Designing a minibinder against acylphosphatase-2

This site on acylphosphatase-2 mixes acidic and basic side chains with aromatic rings and exposed loop backbone. A binder must pack against that varied surface while compensating the polar groups it takes out of water. Every structure and outcome here comes from computer prediction, not from experiment.

Target sequence: MSGVTKAAGVLKSVDYEVFGRVQGEPYTEDEARKMGVVGWVKNTRQGTVTGQVQGPEDKVNAMKSWLSKVGSPSSRINRTNFSNEKEISKLDFTGFSTRY

Starting binder, 93 residues: MTEVQRYLLELLDAVIATDDAAELERLKREAADRITLAEYDANNVFRMALITDRYEEIVAADPSREDEASERMKRASYFYHELGTLLEERARQ

Predicted structure:
Amino acid sequence: MSGVTKAAGVLKSVDYEVFGRVQGEPYTEDEARKMGVVGWVKNTRQGTVTGQVQGPEDKVNAMKSWLSKVGSPSSRINRTNFSNEKEISKLDFTGFSTRY
Amino acid sequence: MTEVQRYLLELLDAVIATDDAAELERLKREAADRITLAEYDANNVFRMALITDRYEEIVAADPSREDEASERMKRASYFYHELGTLLEERARQ
């Protein structure tokens, strides 16, 4: 029964940008920490929320779903773009931080 | 700068200047009485830029305050979200 944990070993990285009424960088940090992913989030001067998420594939996929559908309280997400999604051999961050 | 934008800037400065939860709640209620959801939404980009600009000003004036500035701006971000939630709730009534 050795196949139960296969997906847990794959690390993924994805960049994201969330469009809409979004001012959610502290809530994004909170959610990322709860999920156990690393990376960063920033509000842009153009009114979007952007960043990078890294971690086990299943956790990165859960975070992508949150960034597309849920977002912070009061968010009205019009769309979310993901880019540079790739398998990685190691994490580039030690935690999840908010940038300014 | 519009009158609403000037108010939002003054509000940000008041929010980052206090650690008092009761004062923050008062400021939120006052803001919800002062501006509408439409004005809040129309100034989304302005509010996000205010936070970044104020962070940069604090750190440029005194780089040793970087961690404090980050915590103050995080508080301001939570505050604006809570205000937006309150305004949405009022608009539905």

Each candidate is compared with the parent sequence, the best design so far, and its substitutions carry forward only where stated. Substitutions are always in the binder, and the partners they touch belong to the target.

Q: What comes of alanine in place of Ser77 and asparagine in place of His81, on helix 4? The serine contacts target Glu25 and Pro26; the histidine contacts Gln23, Gly24 and Tyr27.

A: Predicted binding is about the same. Alanine loses the hydrogen bond to Glu25, while asparagine adds bonds to Ser72 and Ser74, perhaps compensating.

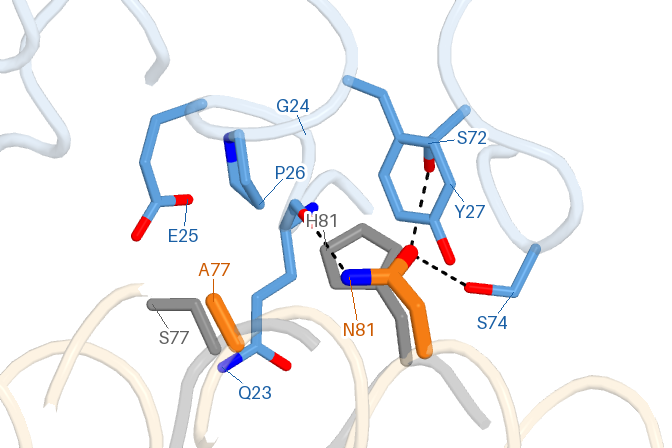
Asparagine in place of His81 and alanine in place of Ser77 near target Gln23 and Glu25, with old side chains gray, new ones orange and target residues blue. Each close-up shows one of several predicted models, with close polar atoms joined by dashes; the text follows the consensus of the predictions, so the two can differ.

Q: What about glutamine in place of Thr85, which hydrogen-bonds to target Ser74?

A: The substitution is predicted to be neutral. Glutamine only grazes Pro73 and Ser74, so that bond seems dispensable.

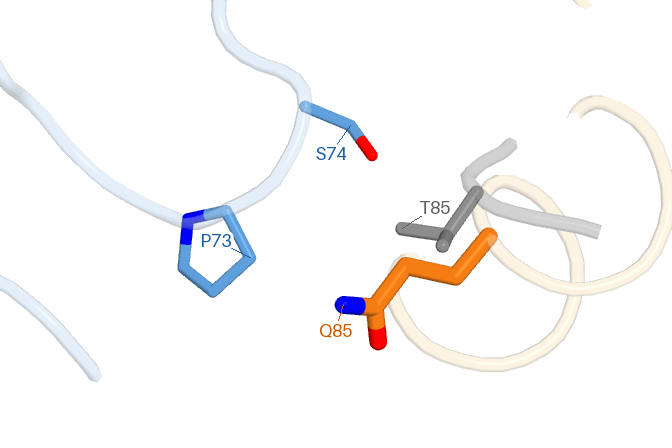
Glutamine in place of Thr85, beside target Pro73 and Ser74.

Q: On helix 3, how do isoleucine in place of Asp53 and valine in place of Tyr55 fare? The aspartate forms a salt bridge with target Arg45; the tyrosine rests against Tyr100.

A: Predicted affinity is lower. The binder cannot be placed reliably, leaving the cause unclear.

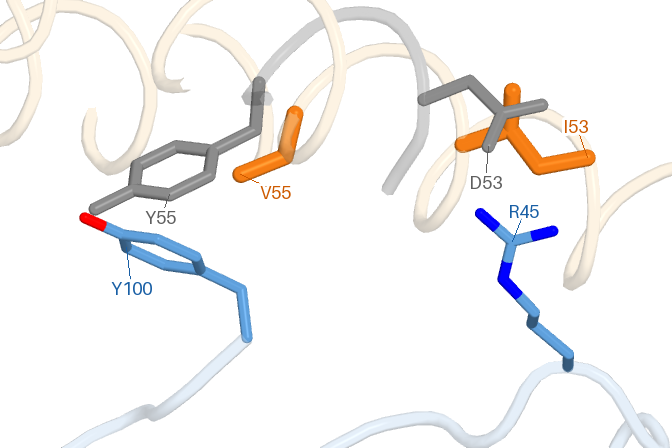
Isoleucine in place of Asp53 and valine in place of Tyr55, with target Arg45 and Tyr100.

Q: What follows from arginine in place of both Ser70 and Tyr78, on helix 4? The serine grazes target Tyr100; the tyrosine lies against Pro26 and Tyr27 and hydrogen-bonds to Asp30.

A: Predicted binding is much stronger, and this becomes the parent sequence. Arg70 lies against Tyr100 and bonds to the Thr98 backbone. Arg78 keeps the old packing and forms a salt bridge with Asp30. Longer reach and complementary charge may both contribute.

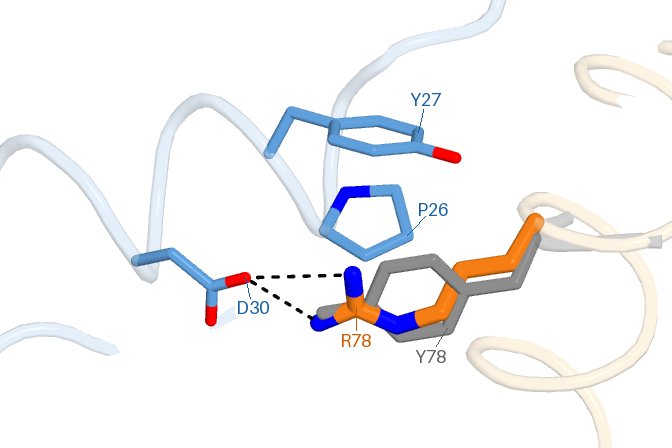
Arginine in place of Tyr78, with target Pro26, Tyr27 and Asp30.

Q: What about arginine in place of Tyr40, which leans on target Arg21, and alanine in place of Asp53, the partner of Arg45?

A: Predicted affinity is much lower. Arg40 only brushes Gln23, and Ala53 has no lasting contact. Lost contacts or repulsion from Arg21 could be responsible.

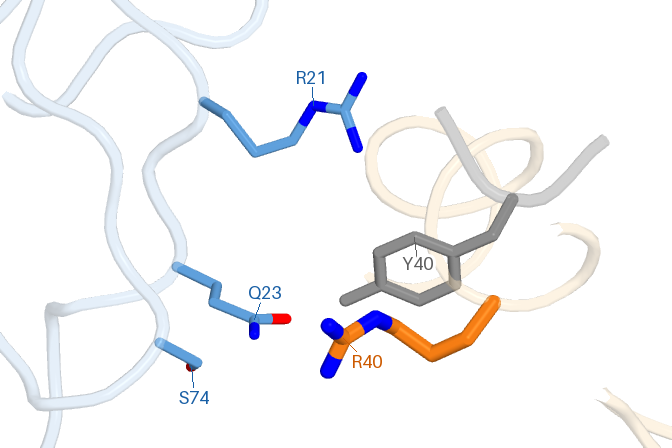
Arginine in place of Tyr40, with target Arg21 and Gln23.

Q: How do alanine in place of Tyr55 and proline in place of Ser77 fare? The tyrosine meets target Tyr100, the serine Glu25 and Pro26.

A: The pair is predicted to be strongly deleterious. No reliable binding arrangement emerges. Proline may distort helix 4, while alanine removes an aromatic surface.

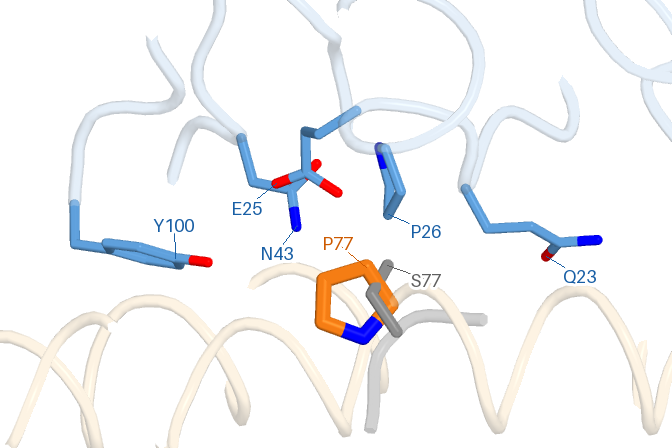
Proline in place of Ser77, with target Glu25 and Pro26.

Q: On helix 3, what comes of alanine in place of Val45 and isoleucine in place of Thr52? These touch target Gln46 and Arg45, respectively.

A: Predicted binding is stronger, and both carry forward. Alanine still meets Gln46, while isoleucine spreads across Asn43, Thr44 and Arg45. Broader packing plausibly helps, though neither substitution is tested alone.

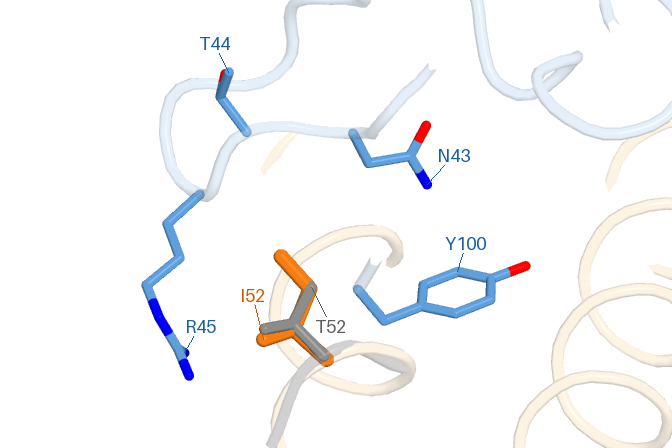
Isoleucine in place of Thr52, with target Asn43, Thr44 and Arg45.

Q: What about lysine in place of Met73, which touches target Tyr100, and leucine in place of Glu88, which pairs with Arg21?

A: This candidate has lower predicted affinity. Lysine keeps Tyr100 and pairs with Glu25, but leucine loses the Arg21 salt bridge, and binder Ile51 leaves Tyr100. Partly burying lysine may cost more than its pairing returns.

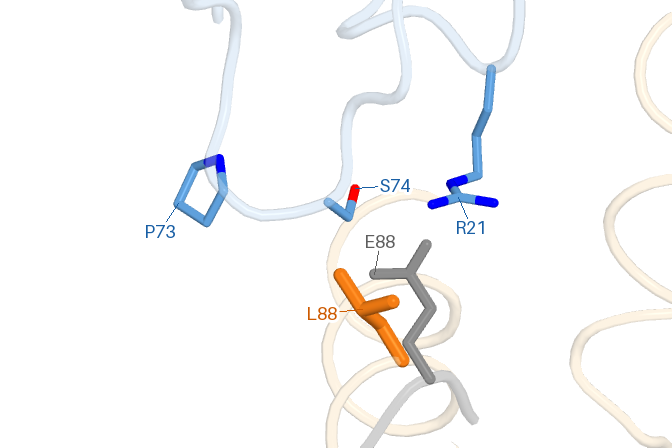
Leucine in place of Glu88, with target Arg21, Pro73 and Ser74.

Q: What follows from alanine in place of Lys74 and aspartate in place of Ser77? The lysine pairs with target Glu29 and touches Pro26, Thr98 and Tyr100; the serine bonds to Glu25.

A: Predicted binding is far weaker. Alanine retains only a backbone hydrogen bond to Tyr100, and aspartate sits near the negative Glu25. Both charge changes probably suit this acidic patch poorly.

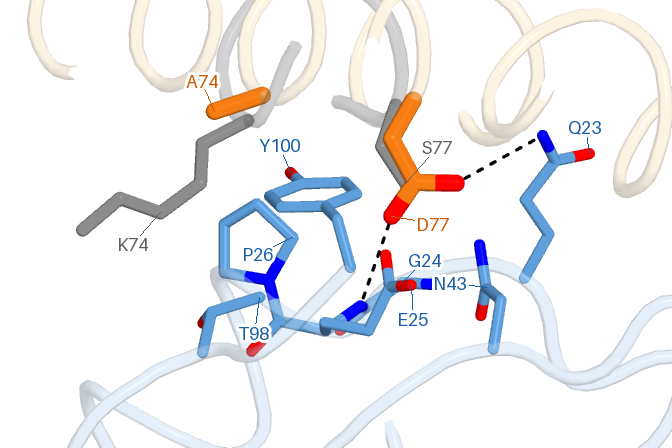
Aspartate in place of Ser77 and alanine in place of Lys74, with target Glu25, Pro26 and Tyr100.

Q: How do glycine in place of Tyr55 and phenylalanine in place of Glu82 fare? The tyrosine rests on target Tyr100; the glutamate skims Tyr27.

A: Predicted affinity is far lower. Phenylalanine likewise only skims Tyr27, and glycine loses Tyr100. All three candidates lacking Tyr55 fare worse, suggesting its ring matters, although each carries a second substitution.

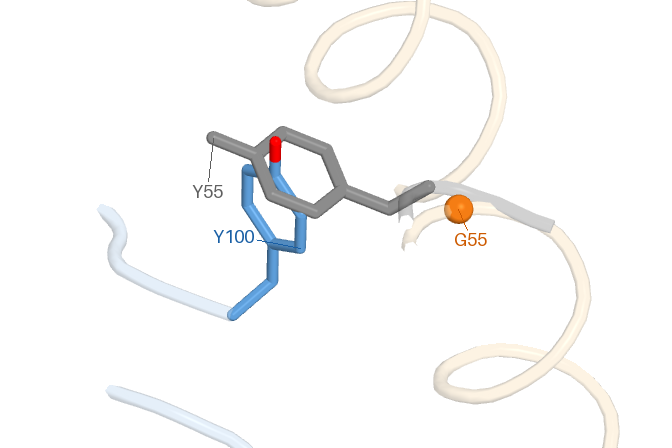
Glycine in place of Tyr55, with target Tyr100.

Q: What about tyrosine in place of both Asn44 and Arg78? The asparagine, on helix 3, bonds to the target backbone at Gly20 and Gly47; the arginine pairs with Asp30.

A: Together they are predicted to be strongly deleterious. Tyr44 adds packing and bonds to Val22 and Gly47 but loses Gly20, while Tyr78 reduces the salt bridge to a hydrogen bond. Crowding or lost charge could explain it.

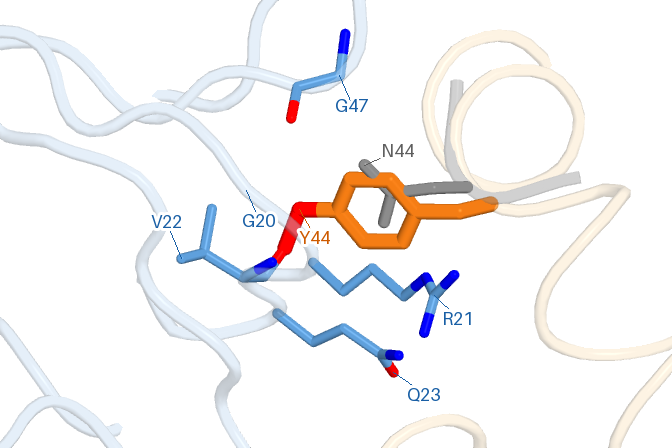
Tyrosine in place of Asn44, with target Gly20, Val22 and Gly47.

Q: And phenylalanine in place of Asn44, with isoleucine in place of Arg70? Both originals bond to target backbone, the asparagine at Gly20 and Gly47, the arginine at Thr98.

A: Predicted binding is much weaker. Phenylalanine touches Val22, Gln23 and Gly47, and isoleucine touches Tyr100, but packing apparently cannot replace the lost hydrogen bonds.

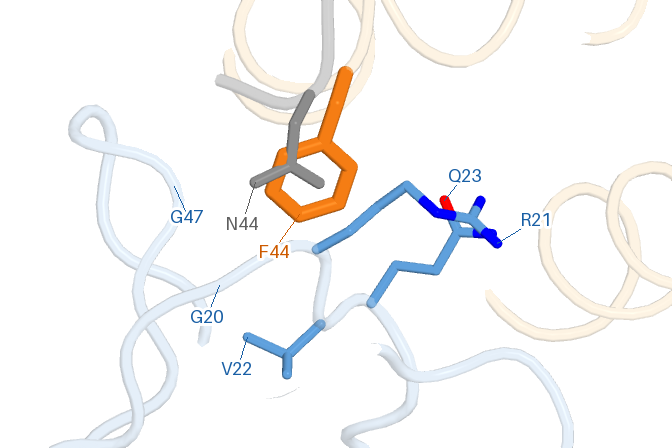
Phenylalanine in place of Asn44, with target Gly20, Val22 and Gly47.

Q: What comes of phenylalanine in place of His81 and arginine in place of Thr85? Both originals now bond to target Ser74, and the histidine also to Ser72.

A: Predicted affinity is essentially unchanged. Phenylalanine settles against Gln23, Gly24, Tyr27 and Ser72, and arginine against Ser74. Here packing may offset the missing bonds.

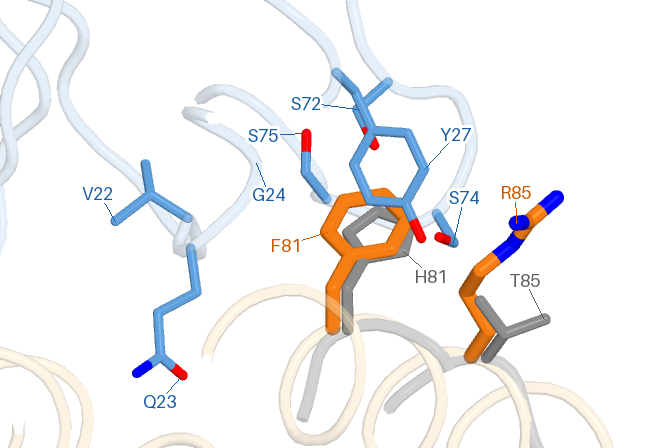
Phenylalanine in place of His81 and arginine in place of Thr85, with target Tyr27, Ser72 and Ser74.

Q: On helix 3, how do arginine in place of Met48 and glutamate in place of Ile51 fare? The methionine nestles among target Val22, Gln23, Asn43, Gly47 and Thr48; the isoleucine meets Tyr100.

A: Predicted binding is far weaker. Arginine finds backbone bonds at Val22 and Thr48, but glutamate loses Tyr100 and approaches the like charge of Glu25. These positions probably prefer nonpolar side chains.

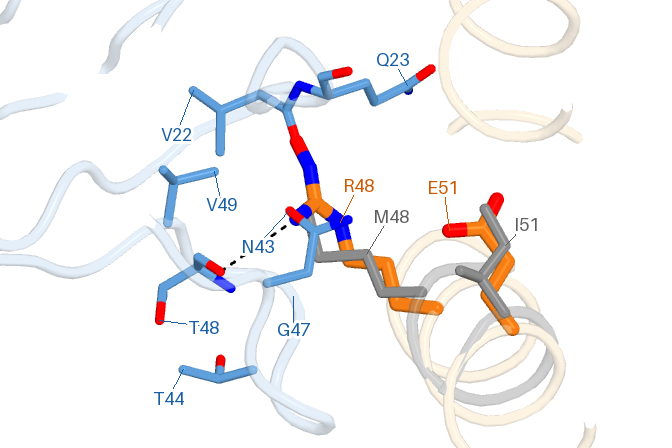
Arginine in place of Met48 and glutamate in place of Ile51, with target Val22, Asn43 and Thr48.

Q: What about leucine in place of Ile51, against target Tyr100?

A: The substitution is predicted to be beneficial and joins the parent sequence. Leucine touches the same residue, so the contacts do not explain the gain. Its greater preference for helices might.

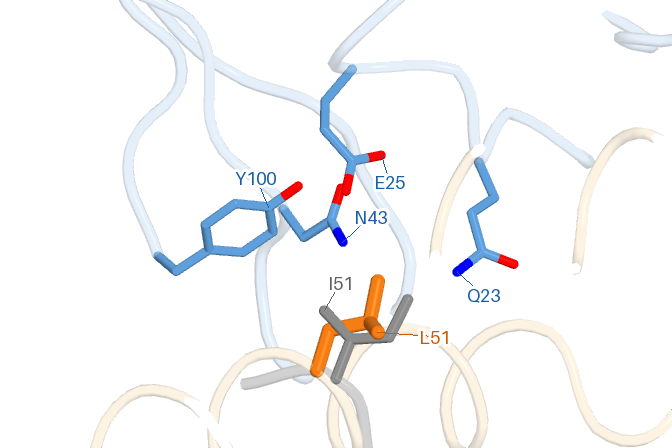
Leucine in place of Ile51, with target Glu25 and Tyr100.

Q: What follows from histidine in place of Asp53 and leucine in place of Glu88? The aspartate pairs with target Arg45, the glutamate with Arg21 and Arg76.

A: Predicted affinity is higher, and both are kept. Histidine makes no lasting contact, while leucine lies against Ser74 and Arg76. Those salt bridges appear expendable, and the earlier setback with Leu88 may reflect the accompanying Lys73 or its different parent sequence.

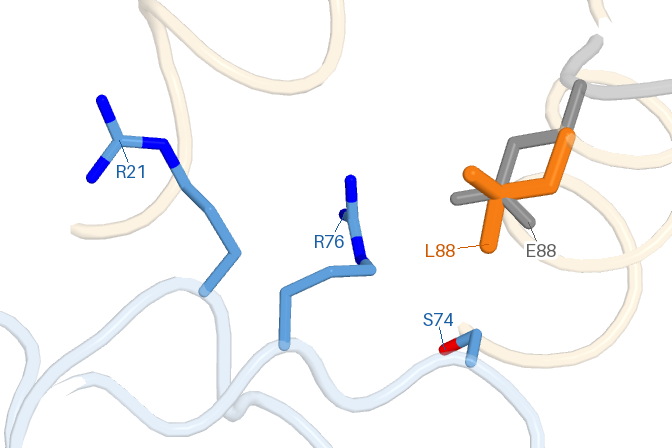
Leucine in place of Glu88, with target Arg21, Ser74 and Arg76.

Q: How about glutamate in place of Arg70, which rests on target Tyr100, and tyrosine in place of Arg78, which pairs with Asp30?

A: Much weaker binding is predicted. Glutamate scarcely reaches Tyr100, and tyrosine touches Pro26 and Tyr27 without engaging Asp30. Losing positive charge near an acidic surface is a likely cause.

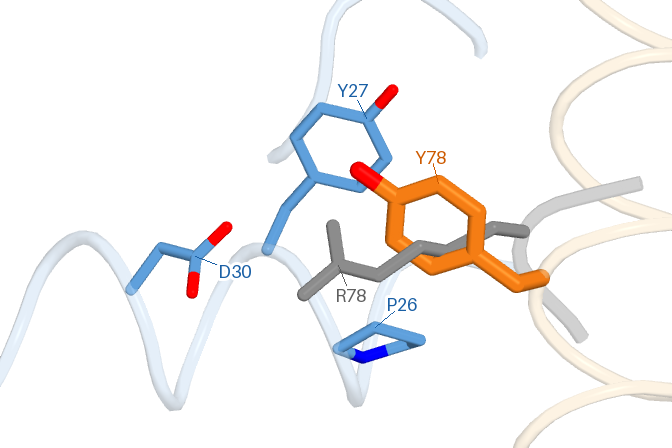
Tyrosine in place of Arg78, with target Pro26, Tyr27 and Asp30.

Q: What does phenylalanine in place of Arg70, beside target Tyr100, do alone?

A: It is predicted to be strongly deleterious. The complex becomes too uncertain to read contacts from, but arginine's charge or flexible reach may be needed here.

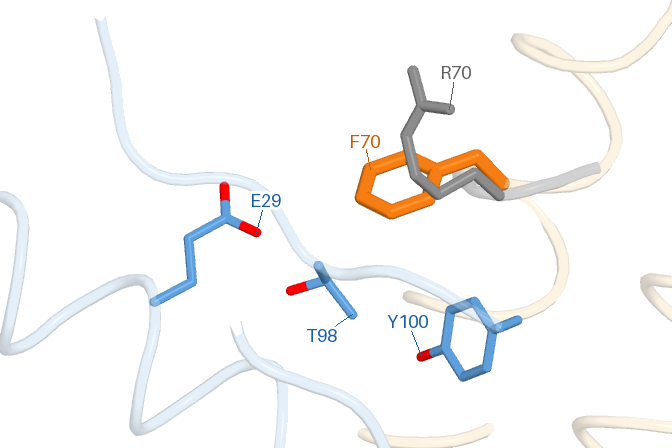
Phenylalanine in place of Arg70, overlaid on the parent sequence's pose, with target Glu29, Thr98 and Tyr100.

Q: What about glutamate in place of Ile52 and tryptophan in place of Tyr80? The isoleucine covers target Asn43, Thr44 and Arg45; the tyrosine brushes Gln23.

A: Predicted affinity is much lower. Glutamate forms salt bridges with Lys42 and Arg45, and tryptophan finds no stable partner. The new charge pairs may not repay the lost packing.

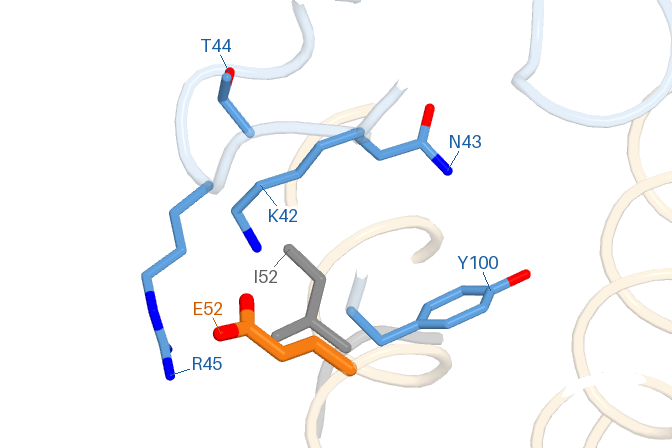
Glutamate in place of Ile52, with target Lys42, Asn43 and Arg45.

The best design carries Ala45, Leu51, Ile52, His53, Arg70, Arg78 and Leu88, and its predicted binding is far stronger than that of the starting binder.

Final sequence: MTEVQRYLLELLDAVIATDDAAELERLKREAADRITLAEYDANNAFRMALLIHRYEEIVAADPSREDEARERMKRASRFYHELGTLLLERARQ

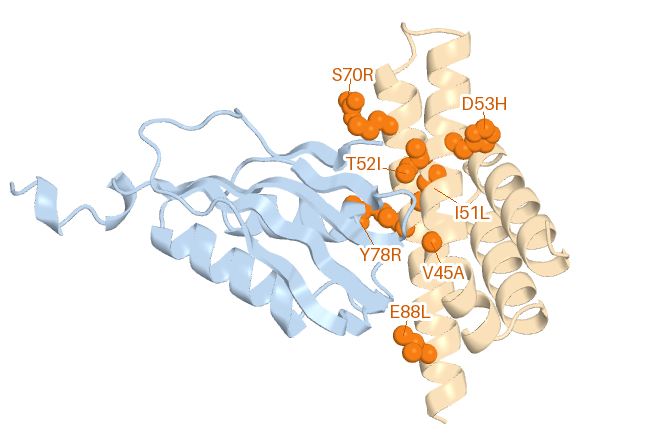
The final complex, with the target pale blue, the binder pale orange and side chains that differ from the start as orange spheres.

On binder helix 3, the predictions favor nonpolar Met48 and Ile52 against the target segment from Asn43 to Thr48, Leu51 and aromatic Tyr55 against target Tyr100, and a small polar Asn44 bonding to target backbone. On helix 4 they favor positive side chains: Arg70 beside target Tyr100, and Lys74 and Arg78 paired with target Glu29 and Asp30. Binder positions 81 and 85 tolerate change, and leucine can serve at 88.

The predictions disfavor acidic side chains near target Glu25, rings at binder positions 44 and 70, charges at 48, 51 and 52, small residues at 55 and proline within helix 4. Most of these preferences rest on paired substitutions; the most direct are leucine over isoleucine at 51 and arginine over phenylalanine at 70.